The binder covered a helical surface of a GSKIP domain-containing protein from Unionidae, the freshwater mussels. One part of that surface mixed aromatic side chains with acidic and other polar groups. The rest ran along a helix bearing leucines and a methionine and ending in a basic stretch.

Target sequence: MDDEDNYSLKIEANEIVKEVSYSVNEVKVSEKLPKTKELVYLNICTKENVKLCVELSLQGYRVVSRNYDIIEEKMSESRFFETIYALLDTLSPGYRNTFSEALMMKLQGLQQQRAQKGEEST

Starting binder, a minibinder of 66 residues: SEEREELEEILREAFELLPHLFHYARHRLETASPEEREEIIESAESLAKMIVEFIAEVIEDLRELQ

Modelled complex:
Amino acid sequence: MDDEDNYSLKIEANEIVKEVSYSVNEVKVSEKLPKTKELVYLNICTKENVKLCVELSLQGYRVVSRNYDIIEEKMSESRFFETIYALLDTLSPGYRNTFSEALMMKLQGLQQQRAQKGEEST
Amino acid sequence: SEEREELEEILREAFELLPHLFHYARHRLETASPEEREEIIESAESLAKMIVEFIAEVIEDLRELQ
């Protein structure tokens, strides 16, 4: 992991938002909590309508509260996950159960776009 | 051309589905039971095949525009 460049956990967080948006109700990088090269927070609402604030650091991902933009001291000792996918797979059955469907829906959308353009050609 | 640019964007988006599928499958397999593992593999294989077949179709469309 190269964490010495201008690239940062901020960039990783933005990619994560894109990758998991298929299978959660909402995911965004927190704009109210600290954002540095080595520390970013994500606000996630799962398919179960559970709000989570997730800390992303060099140690991995952990839940720091069950609210957006809040760090609760009692949650700071919660388990670290190696990836956001592991965290969501553990905490959100809806994430596990809808990812394939969401990906299929995206593919079907692309198929529809192609079909419409095909009608415009000779 | 506009038609070619649109197909190129569709192709790019289709290619992006593969890393998402890969991350999902790898992640699920890390904690899967023996029963879950077979289901995950079959599901991932089916979706990967559909994605690759679609990509091939879009590439053929681009070739035909030449």

The binder's first helix reached from target K117 across to target Y85 and D89, while its second lay along target M104, L107 and R114. All structures and binding effects described here were computed, and experiments would be needed to confirm them. Each variant carried two binder edits and was compared with the parent sequence, meaning the best design up to that point.

## Variant 1: A14Q+E57R

Upon A14Q+E57R, the complex was predicted to form less readily. Binder A14 had only grazed target L110, whereas binder E57 had formed a salt bridge with target R114. The variant could not be placed reliably, so its contacts were unknown, but setting one arginine opposite another plausibly caused repulsion. The parent sequence was kept.

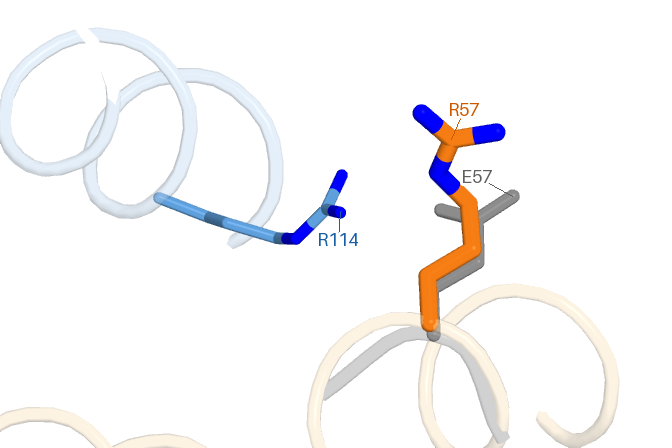
E57R near target R114, with the variant laid onto the parent's pose, the old side chain in gray, the new in orange and the target's in blue. These views use one predicted model apiece and draw its polar contacts as dashes; some don't hold up in repeat predictions, and the text doesn't count them.

## Variant 2: L21I+S43Q

Predicted affinity after L21I+S43Q was about unchanged. Binder I21 rested against target L103 as the leucine had, in keeping with their similar size and hydrophobicity. Binder Q43 hydrogen-bonded to target S100, where the shorter serine had made no lasting contact. Some packing was lost elsewhere, including binder L47 against target L103, which may have offset that bond. Neither edit was retained.

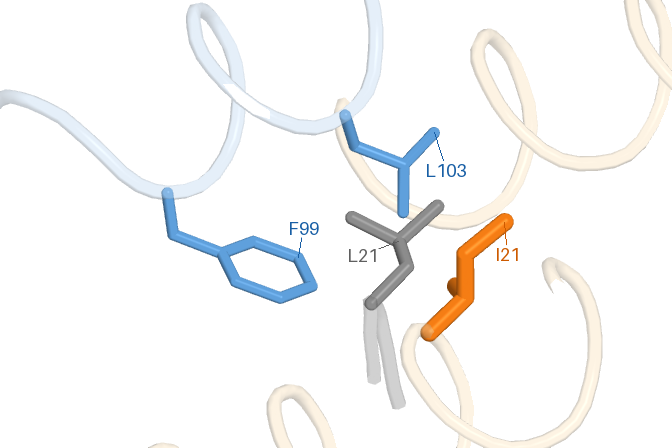
L21I beside target F99 and L103.

## Variant 3: P19A+H27Y

P19A+H27Y was expected to leave the binder holding the target more tightly. Binder H27 had lain against target Y85, A86 and D89 and hydrogen-bonded to the A86 backbone. The tyrosine kept the packing with Y85 and A86 and bonded to D89, whose carboxylate suited a phenolic hydroxyl. Binder position 19 made no lasting contact in either form, but removing a proline may have steadied the first helix. Both edits entered the parent sequence.

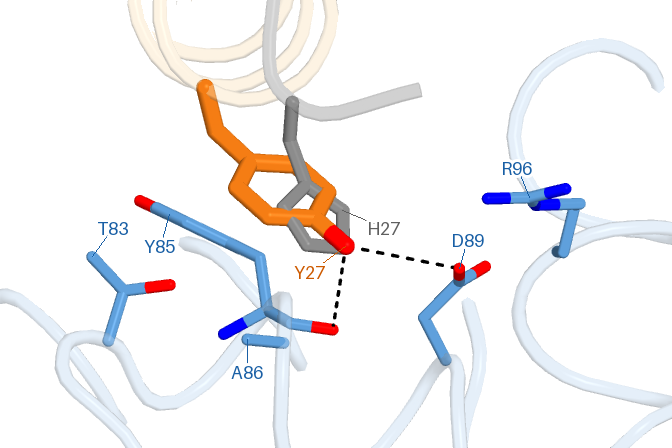
H27Y among target Y85, A86 and D89.

## Variant 4: E36I+D61Y

In mutant E36I+D61Y, modelled target binding was diminished. Binder E36 had been in marginal contact with target R96, and binder D61 had made a salt bridge with target R114. No dependable pose emerged for the variant. Both edits removed a negative charge near a target arginine, so weaker electrostatic attraction was a reasonable explanation. The edits were dropped.

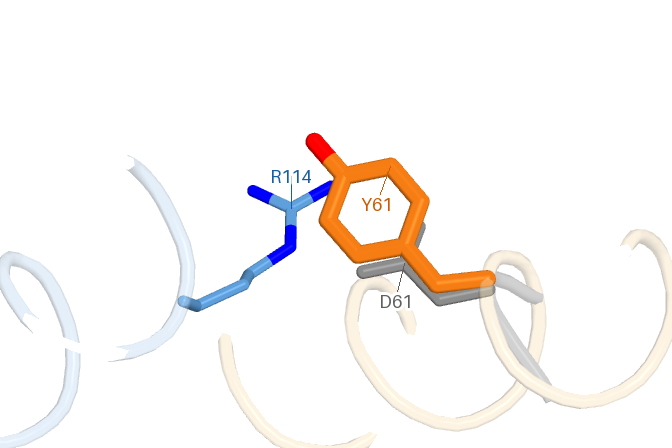
D61Y near target R114, with the variant superimposed on the parent's pose.

## Variant 5: R4I+L47N

With R4I+L47N, the complex was computed to form more readily. Binder L47 had sat against target S100 and M104. Asparagine kept the M104 contact and hydrogen-bonded to S100, suggesting that an amide suited this partly polar spot. Elsewhere, binder H23 gained a hydrogen bond to target E19, and binder I51 lost contact with target L103. Binder position 4 stayed off the interface, though an indirect contribution remained possible. Both edits were carried forward.

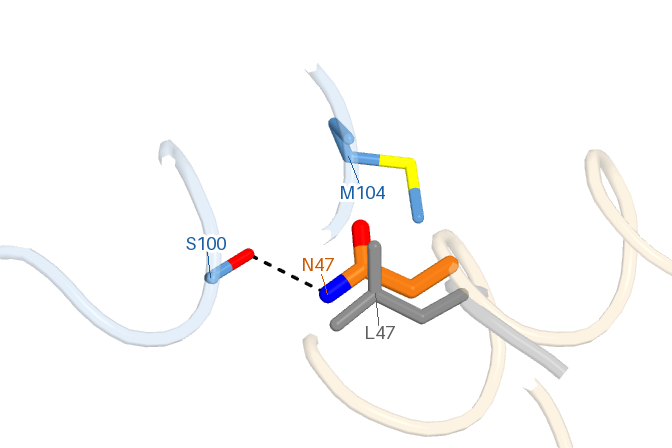
L47N beside target S100 and M104.

## Variant 6: L21Y+E36R

Computed affinity after L21Y+E36R was greatly reduced. In the parent sequence, binder L21 had brushed target L103, and binder E36 had brushed target R96. The variant's placement was too uncertain to give contacts. Tyrosine may have been too bulky for the space, or the new arginine may have repelled R96. The parent sequence stood.

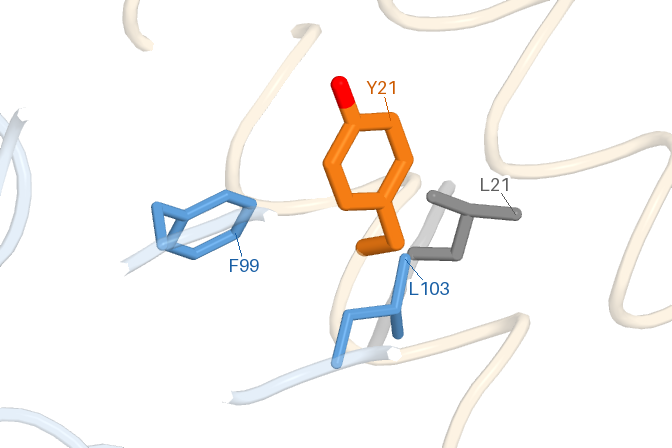
L21Y near target F99 and L103.

## Variant 7: E3Q+R28E

E3Q+R28E was predicted to leave the binder attached less tightly. Binder E3 had lightly touched target K117, and binder R28 had packed against target R96 despite their like charges. Neither replacement held a steady contact, so the charge reversal produced no salt bridge with R96. The lost packing may have mattered more than the relief of repulsion. Neither edit was kept.

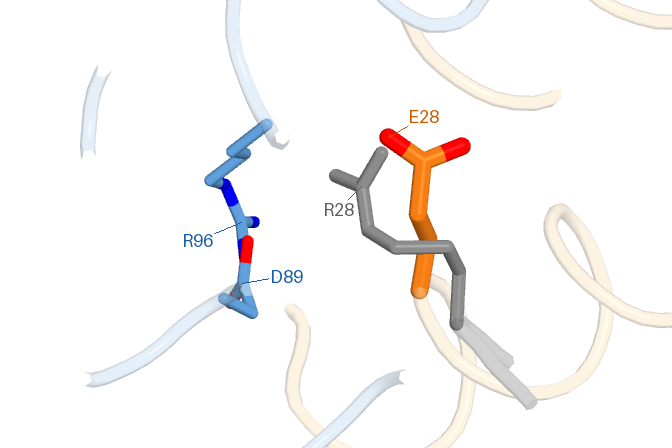
R28E near target D89 and R96.

## Variant 8: L17R+R28K

For mutant L17R+R28K, predicted binding was sharply diminished. Binder L17 had nestled among target Y22, K106 and L107, while binder R28 had leaned on target R96. No trustworthy pose was obtained. An arginine at position 17 would have brought charge into a largely nonpolar site beside a lysine, a likely penalty, although R28K could not be cleared of a role. Both edits were discarded.

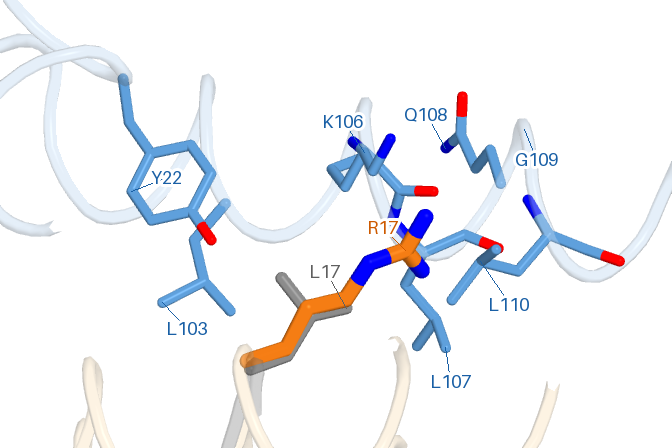
L17R among target Y22, L103, K106 and L107, with the variant overlaid on the parent's pose.

## Variant 9: E16L+T31I

Upon E16L+T31I, the modelled complex formed far more readily. Binder E16 had skimmed target K18, and leucine skimmed both K18 and E19. Binder I31 just reached target D89 and R96, where threonine had made no steady contact.

These faint contacts did not explain so large a gain, but neighbouring changes may have contributed. Binder L17 gained packing against target L103, and binder H20 gained two hydrogen bonds with target E19, both involving backbone atoms. Packing was lost between binder H20 and target K18, and between binder Y27 and target Y85. The variant became the parent sequence.

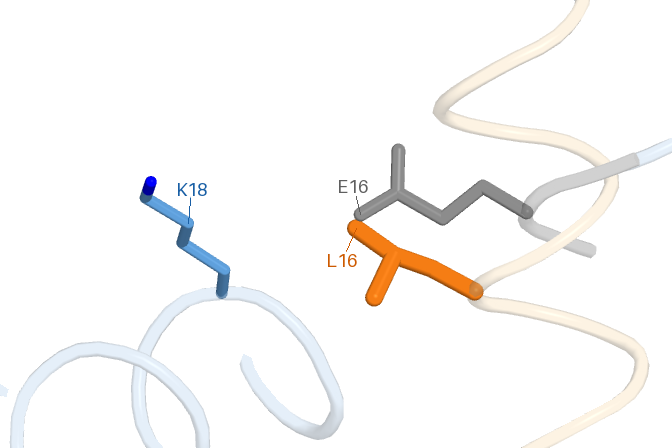
E16L beside target K18.

## Variant 10: S43P+E57H

Expected affinity after S43P+E57H was essentially unchanged. Proline removed the hydrogen bond from binder S43 to target S100, and histidine reduced binder E57's salt bridge with target R114 to a glancing contact. Both interactions appeared dispensable here, the latter perhaps because binder D61 still paired with R114. The edits were not adopted.

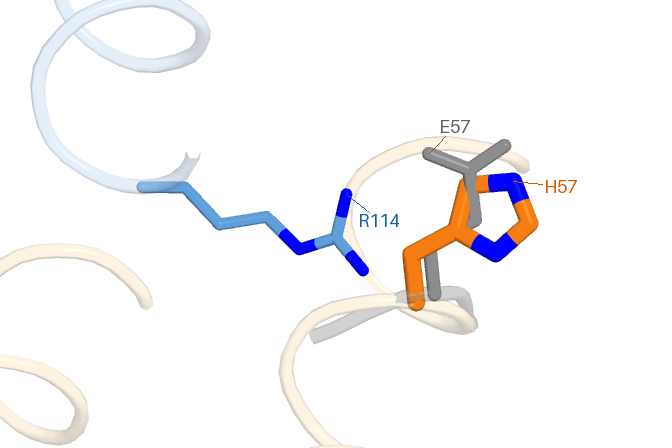
E57H beside target R114.

## Variant 11: E6M+D61E

By prediction, E6M+D61E left the binder holding the target about as tightly. Methionine kept binder E6's packing against target K117 but gave up the salt bridge, which therefore seemed of modest value. Binder E61 paired with target R114 as the aspartate had, suggesting that either acid could serve. The parent sequence remained in place.

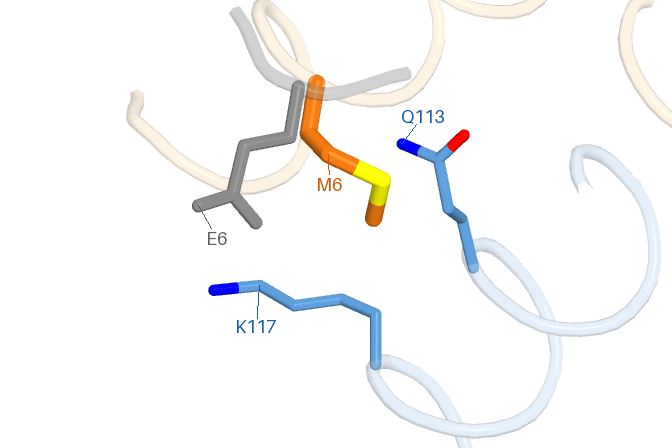
E6M beside target Q113 and K117.

## Variant 12: H23S+Y27H

In mutant H23S+Y27H, computed binding was strongly diminished. Binder H23 had hydrogen-bonded to target E19 and Y85, but the short serine held neither. Returning binder position 27 to histidine exchanged contacts with target A86 and D89, including the D89 hydrogen bond, for packing against E19 and Y85. Binder H20 also lost its bonds to target E19, and binder E13 its salt bridge with target K106. A connected polar network seemed to have loosened, and the edits were dropped.

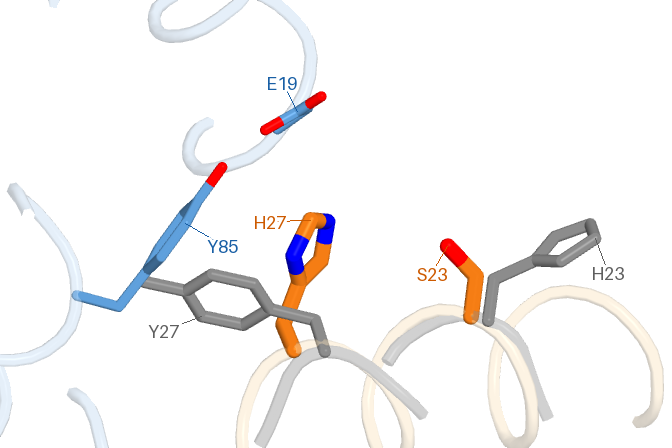
H23S+Y27H near target E19 and Y85, with the parent binder laid onto the variant's pose.

## Variant 13: L21M+F54D

With L21M+F54D, the complex was expected to form far less readily. Binder M21 retained the leucine's contact with target L103. Binder F54 had spread across target L107, L110, Q111 and R114; aspartate still touched L107 and Q111 and formed a salt bridge with R114, but lost L110. Binder I51 also parted from target M104. The new ion pair probably could not replace a broad nonpolar ring, though the two edits were not separated. Neither was retained.

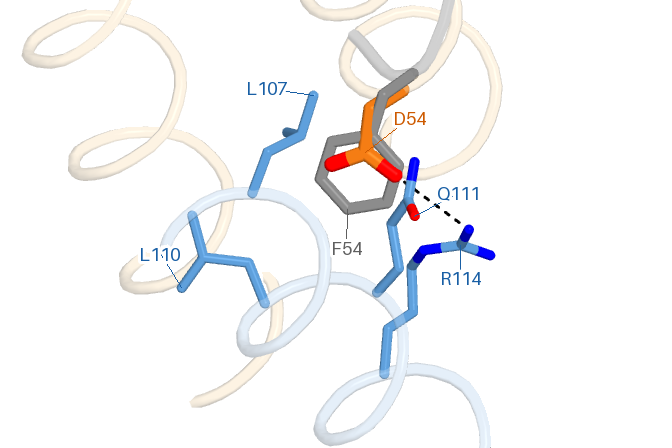
F54D among target L107, L110, Q111 and R114.

## Variant 14: H20R+Y24A

Modelled affinity after H20R+Y24A was much reduced. Binder H20 had fitted among target E19, V20, Y22, Y85, Y95 and F99, hydrogen-bonding to E19, Y22 and Y95. Arginine engaged only E19, albeit with a salt bridge. Binder Y24 had bonded to target D89 and packed against D89, Y95 and F99, whereas alanine kept only F99. Losing both rings likely left this aromatic region poorly filled. The parent sequence was kept.

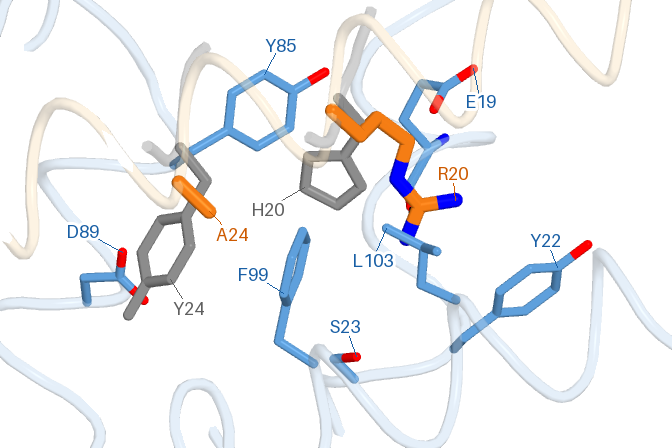
H20R+Y24A among target E19, Y22, Y85, D89 and F99.

## Variant 15: H20Y+E57K

H20Y+E57K was computed to leave the binder attached far less tightly. Binder Y20 lay against target E19, Y22 and L103 but made none of the histidine's hydrogen bonds, and binder Y24 lost its hold on target D89. Binder K57 only grazed target R114, replacing a salt bridge with a like charge. Both the larger ring and the charge reversal could have been costly. The edits were set aside.

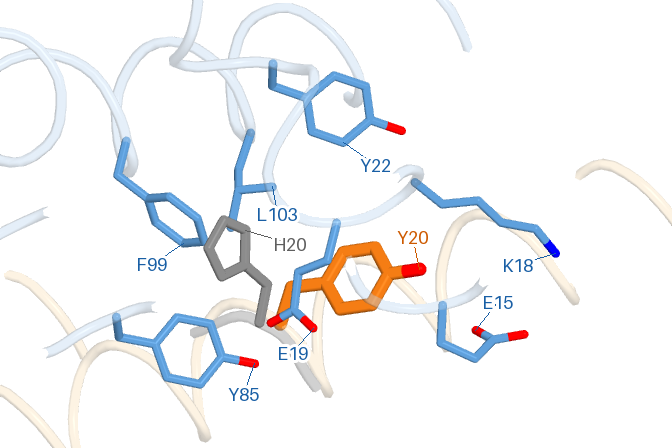
H20Y among target E19, Y22, F99 and L103.

## Variant 16: H20Y+Y24H

For mutant H20Y+Y24H, predicted binding was greatly diminished. Binder H24 preserved the tyrosine's contacts with target D89, Y95 and F99. Binder Y20 hydrogen-bonded to target E19 this time, but lacked the histidine's bonds to target Y22 and Y95, and binder H23 lost its bonds to target E19 and Y85. The contacts pointed to position 20 as the likelier cause, without isolating it. The parent sequence stood.

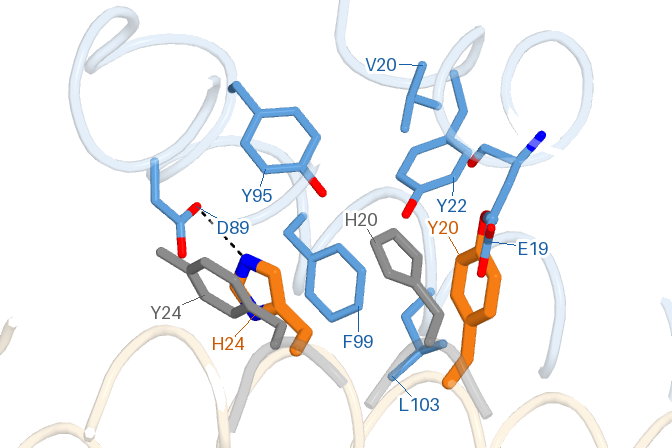
H20Y+Y24H among target E19, Y22, D89, Y95 and F99.

## Variant 17: I10F+Y24K

Upon I10F+Y24K, the complex was predicted to form less readily. Binder F10 added target L110 and K117 to the isoleucine's contacts with Q113 and R114. Binder K24 lay along target Y95, R96 and F99 without the tyrosine's bond to target D89, which now paired with binder R28. Packing against target L103 and M104 also thinned. These losses, and a positive charge beside R96, may have outweighed the added contacts. Neither edit was kept.

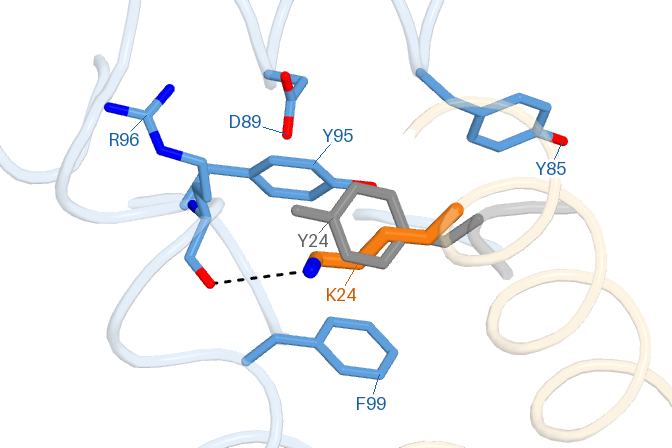
Y24K among target D89, Y95, R96 and F99.

## The resulting design and the target's preferences

The best design overall was variant 9, which had accumulated P19A+H27Y, R4I+L47N and E16L+T31I. It was predicted to bind far better than the starting binder, and its interface was modelled with confidence.

Final sequence: SEEIEELEEILREAFLLLAHLFHYARYRLEIASPEEREEIIESAESNAKMIVEFIAEVIEDLRELQ

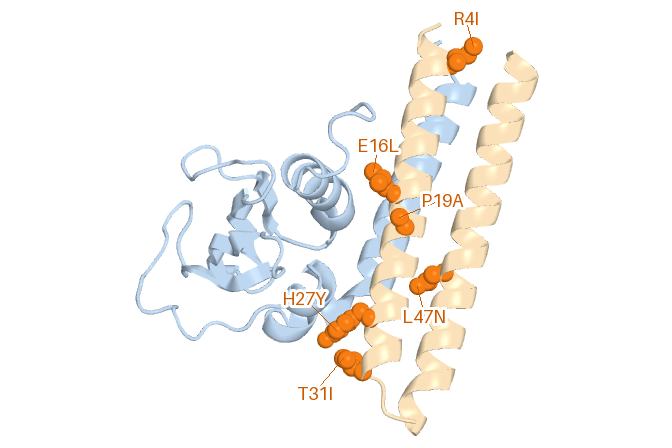
The whole final complex, with the target in pale blue, the binder in pale orange and side chains that differ from the start as orange spheres.

Because edits came in pairs, preferences at single positions remained inferences. Against the aromatic and acidic region around target E19, Y85, D89, Y95 and F99, the predictions favored rings that could both pack and hydrogen-bond: histidines at binder positions 20 and 23, and tyrosines at 24 and 27. Along target L103 to L110, they favored nonpolar side chains, with leucine at binder position 17, leucine or isoleucine at 21 and phenylalanine at 54. The favored designs also placed an asparagine at binder position 47 facing target S100, nonpolar residues at the edge positions 16 and 31, and alanine in place of proline at 19.

Near target R114, the predictions favored an acid at binder position 61 and an acidic or neutral residue at 57. They disfavored variants that introduced positive charge at binder positions 17, 20, 24, 36 or 57, an acid at 28 or 54, or tyrosine at 20 or 21. Above all, they favored keeping the fitted rings and their hydrogen bonds, even where a replacement offered a new salt bridge.